Scientist: How does a small helical protein hold on to a surface where greasy side chains lie among charged and polar ones? That is the problem posed by this site on the zinc-dependent sulfurtransferase SufU.

The target sequence is MSDLNQLYSEVIMEHYENSPHRRELKDATHKERGHNPLCGDDITIYLKMNGDIIEDASFTGHGCAISQASTSMMIDLIKGKDKKEALRLVQEFIDMIHKKDVNLDELGDAQVLHGVSDFPARVKCALLAWKTLQEIL

The starting design, a 79-residue minibinder, is SPLMRELRRLMERLVRLAQELLEKGKISDIDLLKVIPLMYYYDRHMERIRNGDTKNAEEIARALIEAARELIPILKRLQ

A model of the two together, with the target as the first chain:
């Protein structure tokens, strides 16, 4: 496997296997469950909001590797952002998965999930956390 | 260019093979995670070329071809 593909495979796997965000957040101000019956994903997103700022975020649950890596990447991206900016980034990610033109560089590690667009059966796995966050905010 | 035609051929073959395995339930999510980054890099490379950015294009194409040539046999064993 080439060095480039190996590197990005390792980033996705690190998010899936070793996310620092996979924990319950006991002082969460907001909490929302996302469930995808097609792939069996069942995640809960926790936020600690300070005014409009996402001060901390985490997730628990279970699901496929794509949904868990996507959740971890989302939290890396939106933590520390205000609600308005986080919602803007969420919409850019959703647009990316639906093959619309977006600024991929703004999406951090999550931009690599653009490749999911070629696998319709896994699109909902990639989107679950982001749509769940939309419900919270 | 002959290099770009070979890249497109290999990437189309890789995607078709991965899609077929996924439809038949023969590819794990972990194995699919090996294909997804390569598709991202390929799509990004093709977009840069369409926009006139050919810096390092040959080097990038060769790296993508090498990666596709490594993955295709792995996926074929899952058929």

Colleague: Every structure and outcome here is a model's prediction, with no laboratory measurement behind it. The binder lays its second helix across a largely helical face of the target, running from Tyr8 and Ile12 past Ile66 and Val112 to Phe119 and Arg122. Its first and third helices touch the flanks. Each step edits the running best and is compared with it.

Scientist: What does Leu33→Lys do, in the binder's second helix?

Colleague: It scores far below the starting design. Leu33 rests against the target's Ile12, Ala65 and Ile66, and with lysine the model finds no reliable placement for the binder. Putting a charge on that nonpolar patch probably costs too much lost hydration.

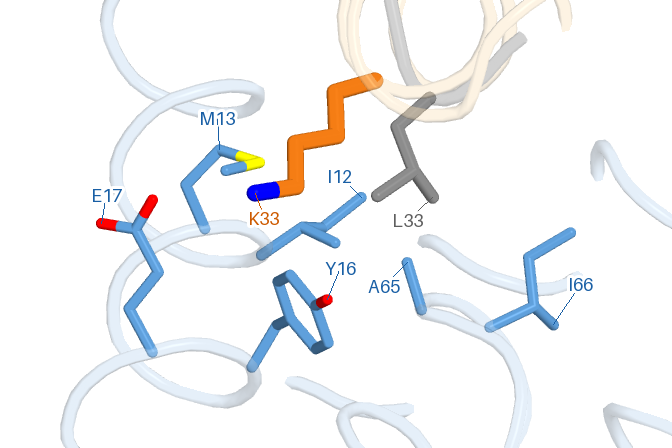
Leu33→Lys overlaid on the earlier pose near Ile12, Ala65 and Ile66, with the old side chain gray, the new one orange and target residues blue. Dashes in these pictures mark polar contacts in a single prediction; a bond that most other predictions lack is treated as absent in the text.

Scientist: And the opposite charge, in Leu33→Glu/Asp43→Asn?

Colleague: That design is much less likely to bind, by the model. Glu33 trades leucine's three partners for the target's Met13, Asn43 loses Asp43's contact with the target's His114, and the binder's Ile30 lets go of Met13 and Tyr16. I suspect the charge at 33, but the two edits aren't separated.

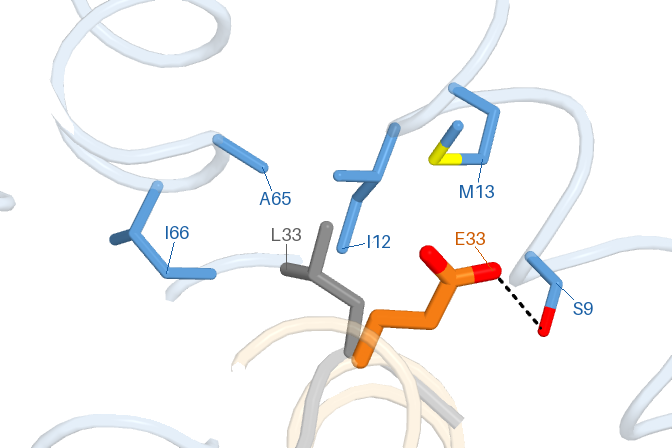
Leu33→Glu with the target's Ile12, Met13, Ala65 and Ile66.

Scientist: What about Pro37→Asp, one turn along?

Colleague: It is far inferior by the score. Proline sits among the target's Tyr8, Ile12 and Val112, whereas the aspartate variant has no dependable docked position. A carboxylate seems a poor match for these hydrophobic neighbours.

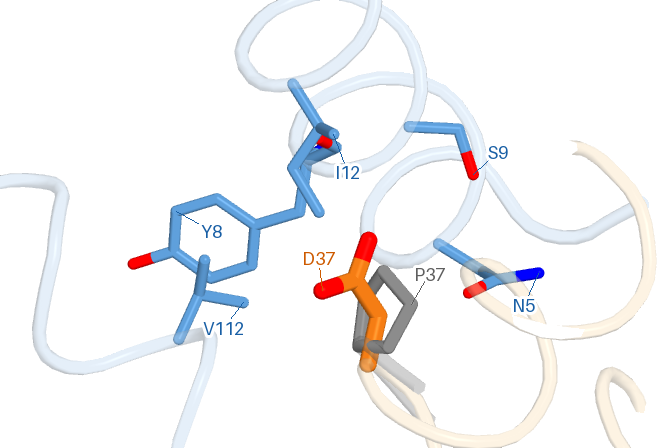
Pro37→Asp overlaid on the earlier pose near the target's Tyr8, Ile12 and Val112.

Scientist: How does Tyr41→Phe fare, further along that helix?

Colleague: It scores above the starting design and becomes the running best. Tyrosine touches the target's Tyr8 and hydrogen-bonds to it. Phenylalanine gives up that bond but nestles against Met1, Leu4 and Tyr8, suggesting that a plain ring suits this greasy corner. Elsewhere, the binder's Asp43 gains a hydrogen bond to the target's His114, while the binder's Glu70 releases the target's N-terminus.

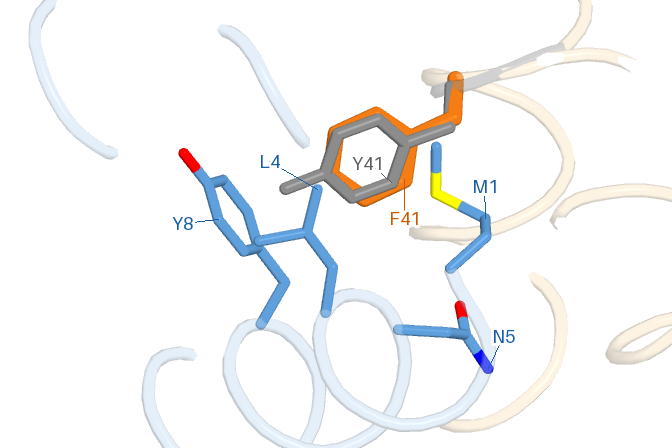
Tyr41→Phe with the target's Met1, Leu4 and Tyr8.

Scientist: Suppose the next edit is Leu33→Ala.

Colleague: The result is inferior by the score. In the running best, leucine contacts the target's Ile12, and alanine touches both Ile12 and Met13, so the contacts don't explain the drop. Perhaps a methyl group fills the space less well.

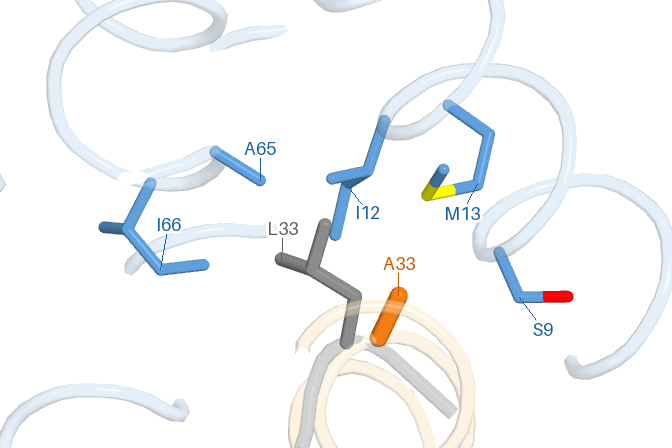
Leu33→Ala with the target's Ile12, Met13 and Ile66.

Scientist: What of Leu22→Phe, in the first helix?

Colleague: By the model, it is far less likely to bind. Both side chains meet the target's Phe119, Ala121 and Arg122, but the binder's Asp29 and Lys34 lose hydrogen bonds to the target, and its Val35 leaves Phe119. The larger ring may nudge the neighbouring helix out of place.

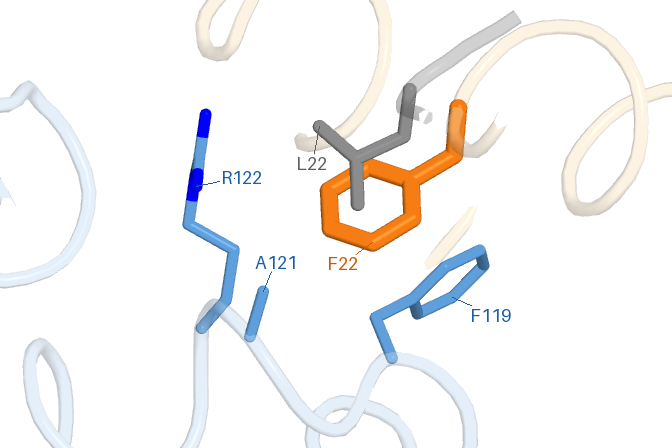
Leu22→Phe with the target's Phe119, Ala121 and Arg122.

Scientist: And Leu33→Lys/Ala63→Val, which also involves the third helix?

Colleague: Together they score far below the running best. Leu33 lies on the target's Ile12 and Ala63 on its Met1, but the variant can't be placed with confidence. Lys33 alone has that effect on the starting design, so we learn little about valine.

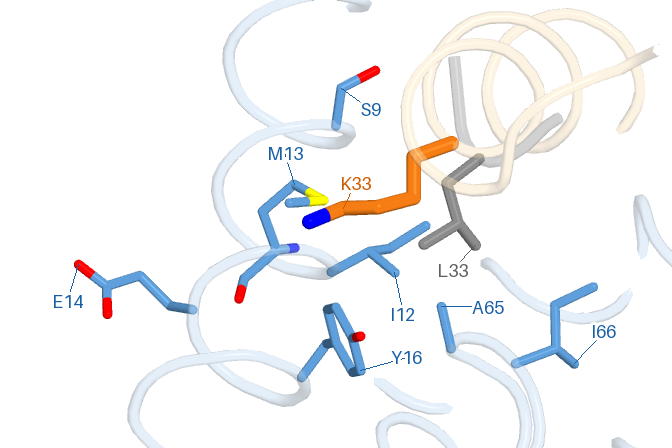
Leu33→Lys overlaid on the earlier pose near the target's Ile12, Tyr16 and Ile66.

Scientist: What happens with Pro37→Val?

Colleague: This one is more likely to bind, by the model, and is carried forward alongside Phe41. Proline touches the target's Tyr8, Ser9, Ile12 and Val112, and valine only Tyr8. However, the binder's Asp29, Leu32 and Lys34 gain contacts with the target's Cys64, Ile66 and Tyr8, respectively, while a few others lapse. Valine stays nonpolar, unlike aspartate, and restores the backbone NH that proline lacks, which may let the helix settle differently.

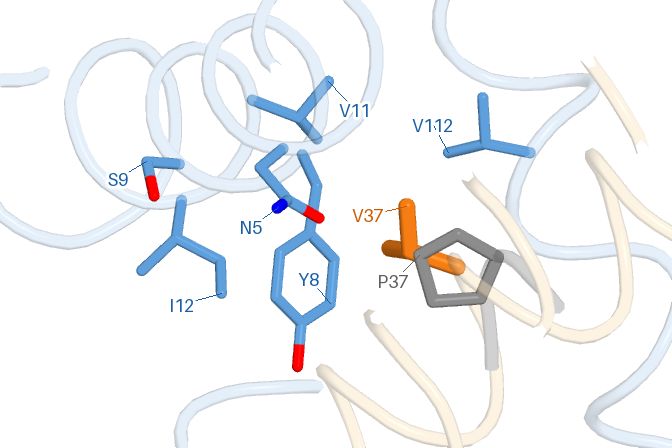
Pro37→Val with the target's Tyr8, Val11, Ile12 and Val112.

Scientist: How about Ala63→Lys, in the third helix?

Colleague: It scores level with the running best, which stands. Alanine leans on the target's Leu4, and lysine only grazes it. At this edge, the charge can presumably stay in water.

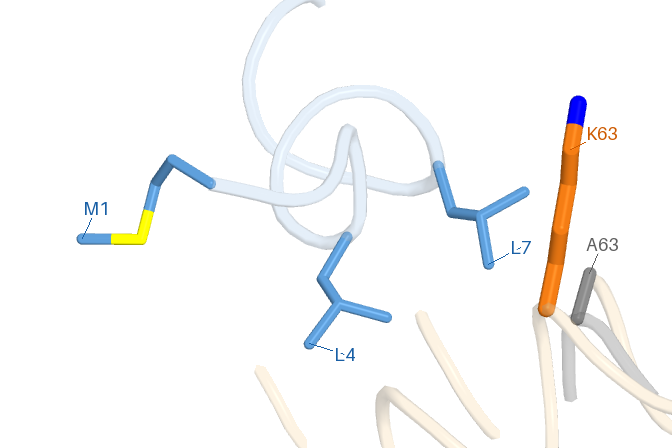
Ala63→Lys with the target's Met1, Leu4 and Leu7.

Scientist: And Glu70→Gly, in the same helix?

Colleague: The model finds it about as likely to bind, so Glu70 stays. Glutamate by now just brushes the target's Asn5, and glycine makes no lasting contact. Small gains along the binder's second helix bring no net advantage.

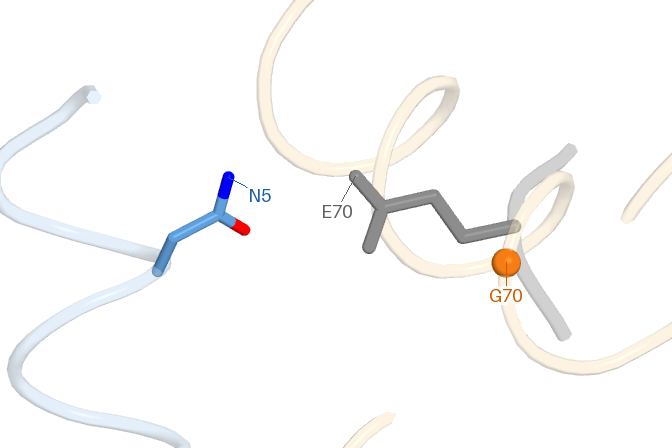
Glu70→Gly with the target's Asn5.

Scientist: What does Ala63→Leu do?

Colleague: It is equivalent by the score and isn't kept. The side chain switches from the target's Leu4 to Met1, and the binder's Leu33 slips off the target's Ala65. With alanine, lysine and leucine faring alike, position 63 looks permissive.

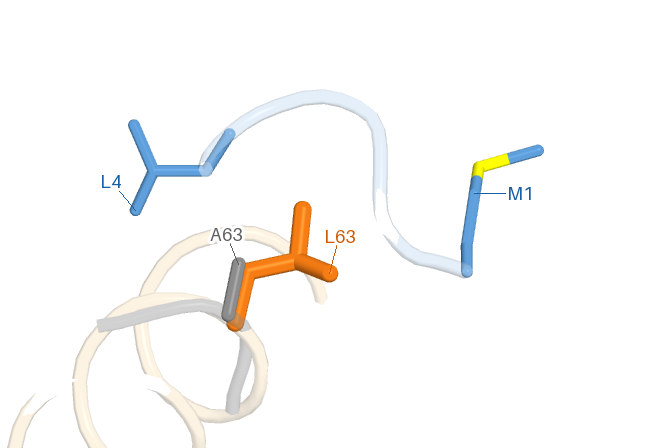
Ala63→Leu with the target's Met1 and Leu4.

Scientist: What about Ile36→Ala, midway along the second helix?

Colleague: That scores below the running best. Isoleucine reaches the target's Leu113, Gly115, Val116 and Phe119, while alanine keeps only Gly115 and Val116. The binder's Met39 also loses its hold on the target. The branched side chain probably fills a hollow that alanine leaves partly empty.

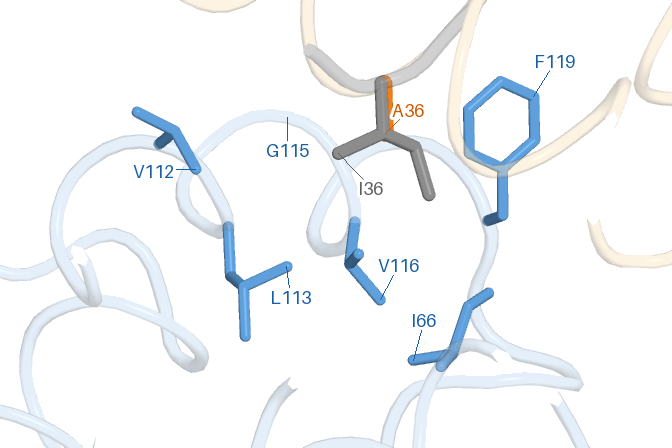
Ile36→Ala with the target's Leu113, Gly115, Val116 and Phe119.

Scientist: And Met39→Ala/Glu59→Asn?

Colleague: The pair is less likely to bind, by the model. Methionine stretches across the target's Gly115, Asp118 and Phe119, whereas alanine scarcely reaches Asp118. Position 59 has no consistent target contact in either form. Lost methionine packing is the likelier cause, though neither edit appears alone.

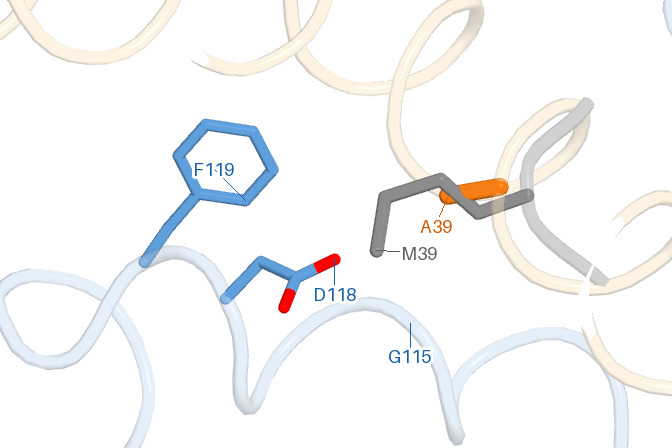
Met39→Ala with the target's Gly115, Asp118 and Phe119.

Scientist: How does Tyr40→His compare?

Colleague: The two score about the same, and tyrosine remains. Histidine keeps the packing against the target's Gln111 and Val112, drops the hydrogen bond to Gln111 and picks up His114. Either ring seems able to cover this partly polar patch.

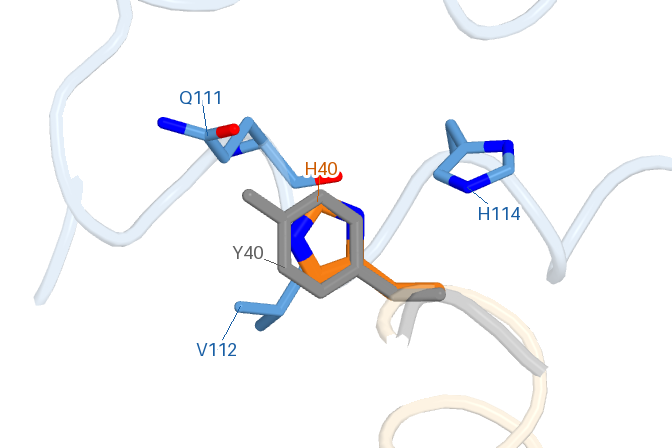
Tyr40→His with the target's Gln111, Val112 and His114.

Scientist: What comes of Leu32→Glu, early in the second helix?

Colleague: By the score, it is far inferior. Leucine lies against the target's Ile66 and Phe119. Glutamate keeps Ile66 and forms a salt bridge with the target's Arg122, but abandons Phe119. The ion pair apparently can't repay the lost hydrophobic cover and the cost of putting a charge beside Ile66.

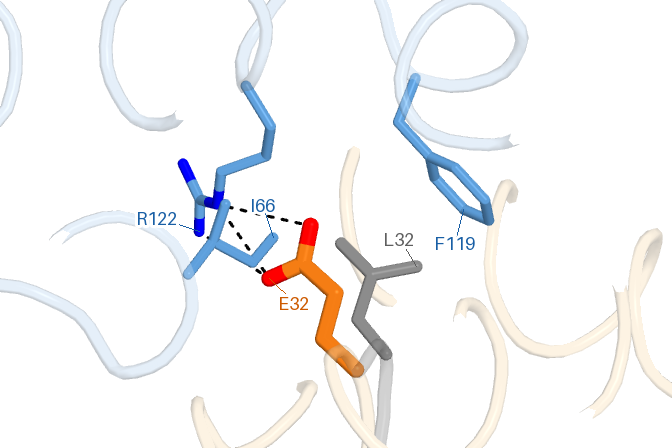
Leu32→Glu with the target's Ile66, Phe119 and Arg122.

Scientist: And Gln19→His/Arg44→Lys, in the first and second helices?

Colleague: They tie with the running best and aren't adopted. His19 still touches the target's Phe119 but lacks glutamine's hydrogen bond to the Asp118 backbone. Lys44 preserves arginine's salt bridge with the target's Asp105. Much of the chemistry survives, which may explain the tolerance.

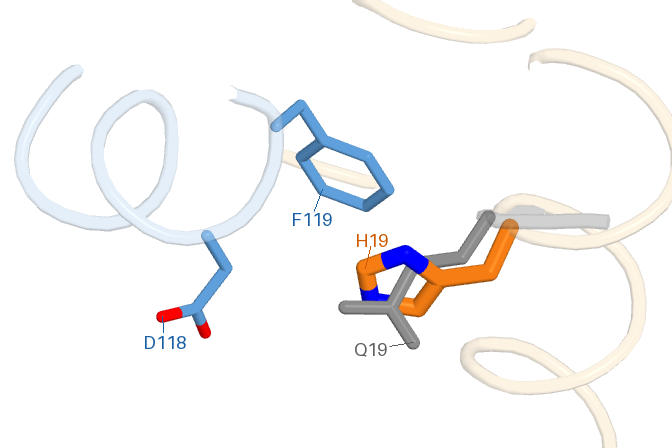
Gln19→His with the target's Asp118 and Phe119.

Scientist: What about Leu32→Glu/Glu66→Lys?

Colleague: It scores below the running best. Glu32 again exchanges the target's Phe119 for a salt bridge with Arg122. The binder's Glu66 skims the target's Met1, and Lys66 has no stable partner. The drop is smaller than with Glu32 alone, but lysine's contacts don't show why.

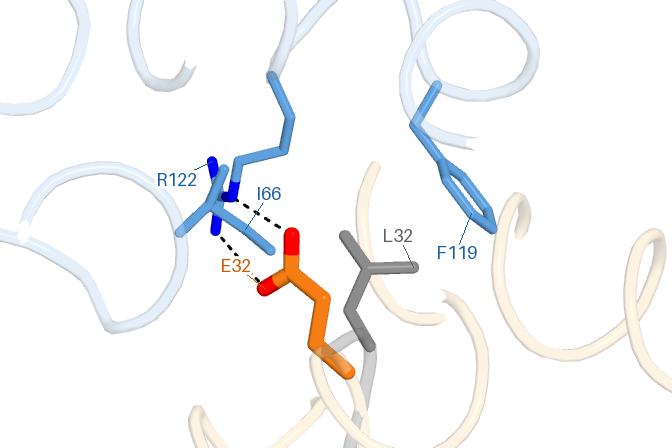
Leu32→Glu with the target's Ile66, Phe119 and Arg122.

Scientist: And Glu70→Thr?

Colleague: The design is neither superior nor inferior by the score, so the running best holds. Threonine loses glutamate's faint contact with the target's Asn5. As with glycine, there seems to be little at stake here.

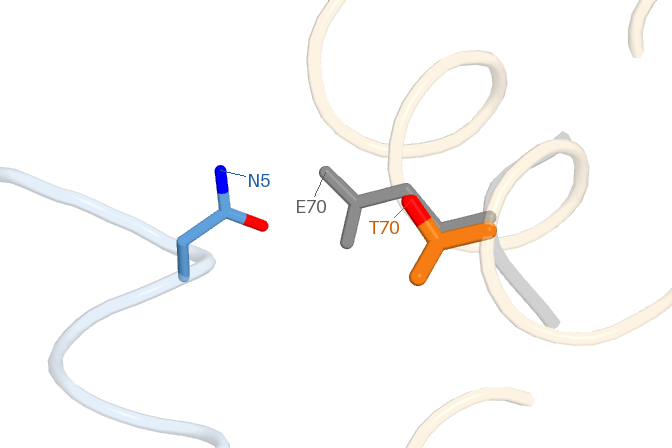
Glu70→Thr with the target's Asn5.

Scientist: What does Leu22→Asp/Ala67→Leu do, in the first and third helices?

Colleague: The combination is superior by the score and becomes the running best. Asp22 gives up the target's Ala121, stays against Phe119 and Arg122, and adds a salt bridge to that arginine. Ala67 hardly reaches the target's Asn5, while Leu67 settles onto its Tyr8. The binder's Leu33 also gains the target's Tyr16 and Ala69. A compact acid plausibly suits the rim, and leucine the aromatic ring, but neither edit can be credited alone.

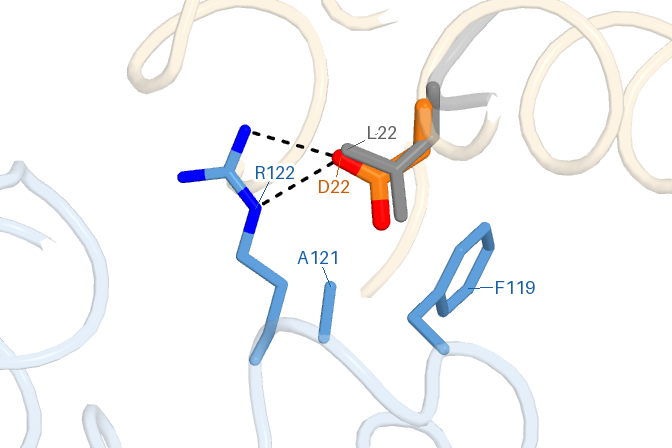
Leu22→Asp with the target's Phe119, Ala121 and Arg122.

Scientist: Which design is best overall?

Colleague: That one, carrying Leu22→Asp/Pro37→Val/Tyr41→Phe/Ala67→Leu. It scores far above the starting design, and the model is confident of its interface.

Its sequence is SPLMRELRRLMERLVRLAQELDEKGKISDIDLLKVIVLMYFYDRHMERIRNGDTKNAEEIARALIELARELIPILKRLQ

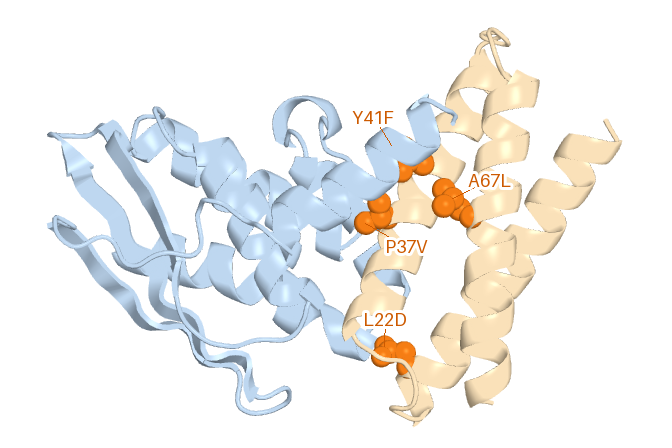
The whole final complex, with the target pale blue, the binder pale orange and side chains that differ from the start as orange spheres.

Scientist: So what does this target want from a binder?

Colleague: The predictions favor a hydrophobic stripe along the binder's second helix. In the best design, Leu32 covers the target's Phe119, and Leu33 meets its Tyr16, Ala65, Ile66 and Ala69. Ile36 fits among the target's Ile66, Leu113, Val116 and Phe119, with Met39 lying over Gly115 and Asp118. Val37 and Phe41 extend the stripe to the target's Tyr8 and its nonpolar neighbours, and are favored over proline and tyrosine, respectively.

Around that stripe, binder position 40 accepts tyrosine or histidine, and positions 63 and 70 tolerate varied side chains. Asp22 beside the target's Arg122 and Leu67 on its Tyr8 are favored as a pair.

The predictions argue against charges at binder positions 32, 33 and 37, a bulky ring at 22, and trimming 33, 36 or probably 39 to alanine. They favor salt bridges at the rim, provided the hydrophobic centre stays covered.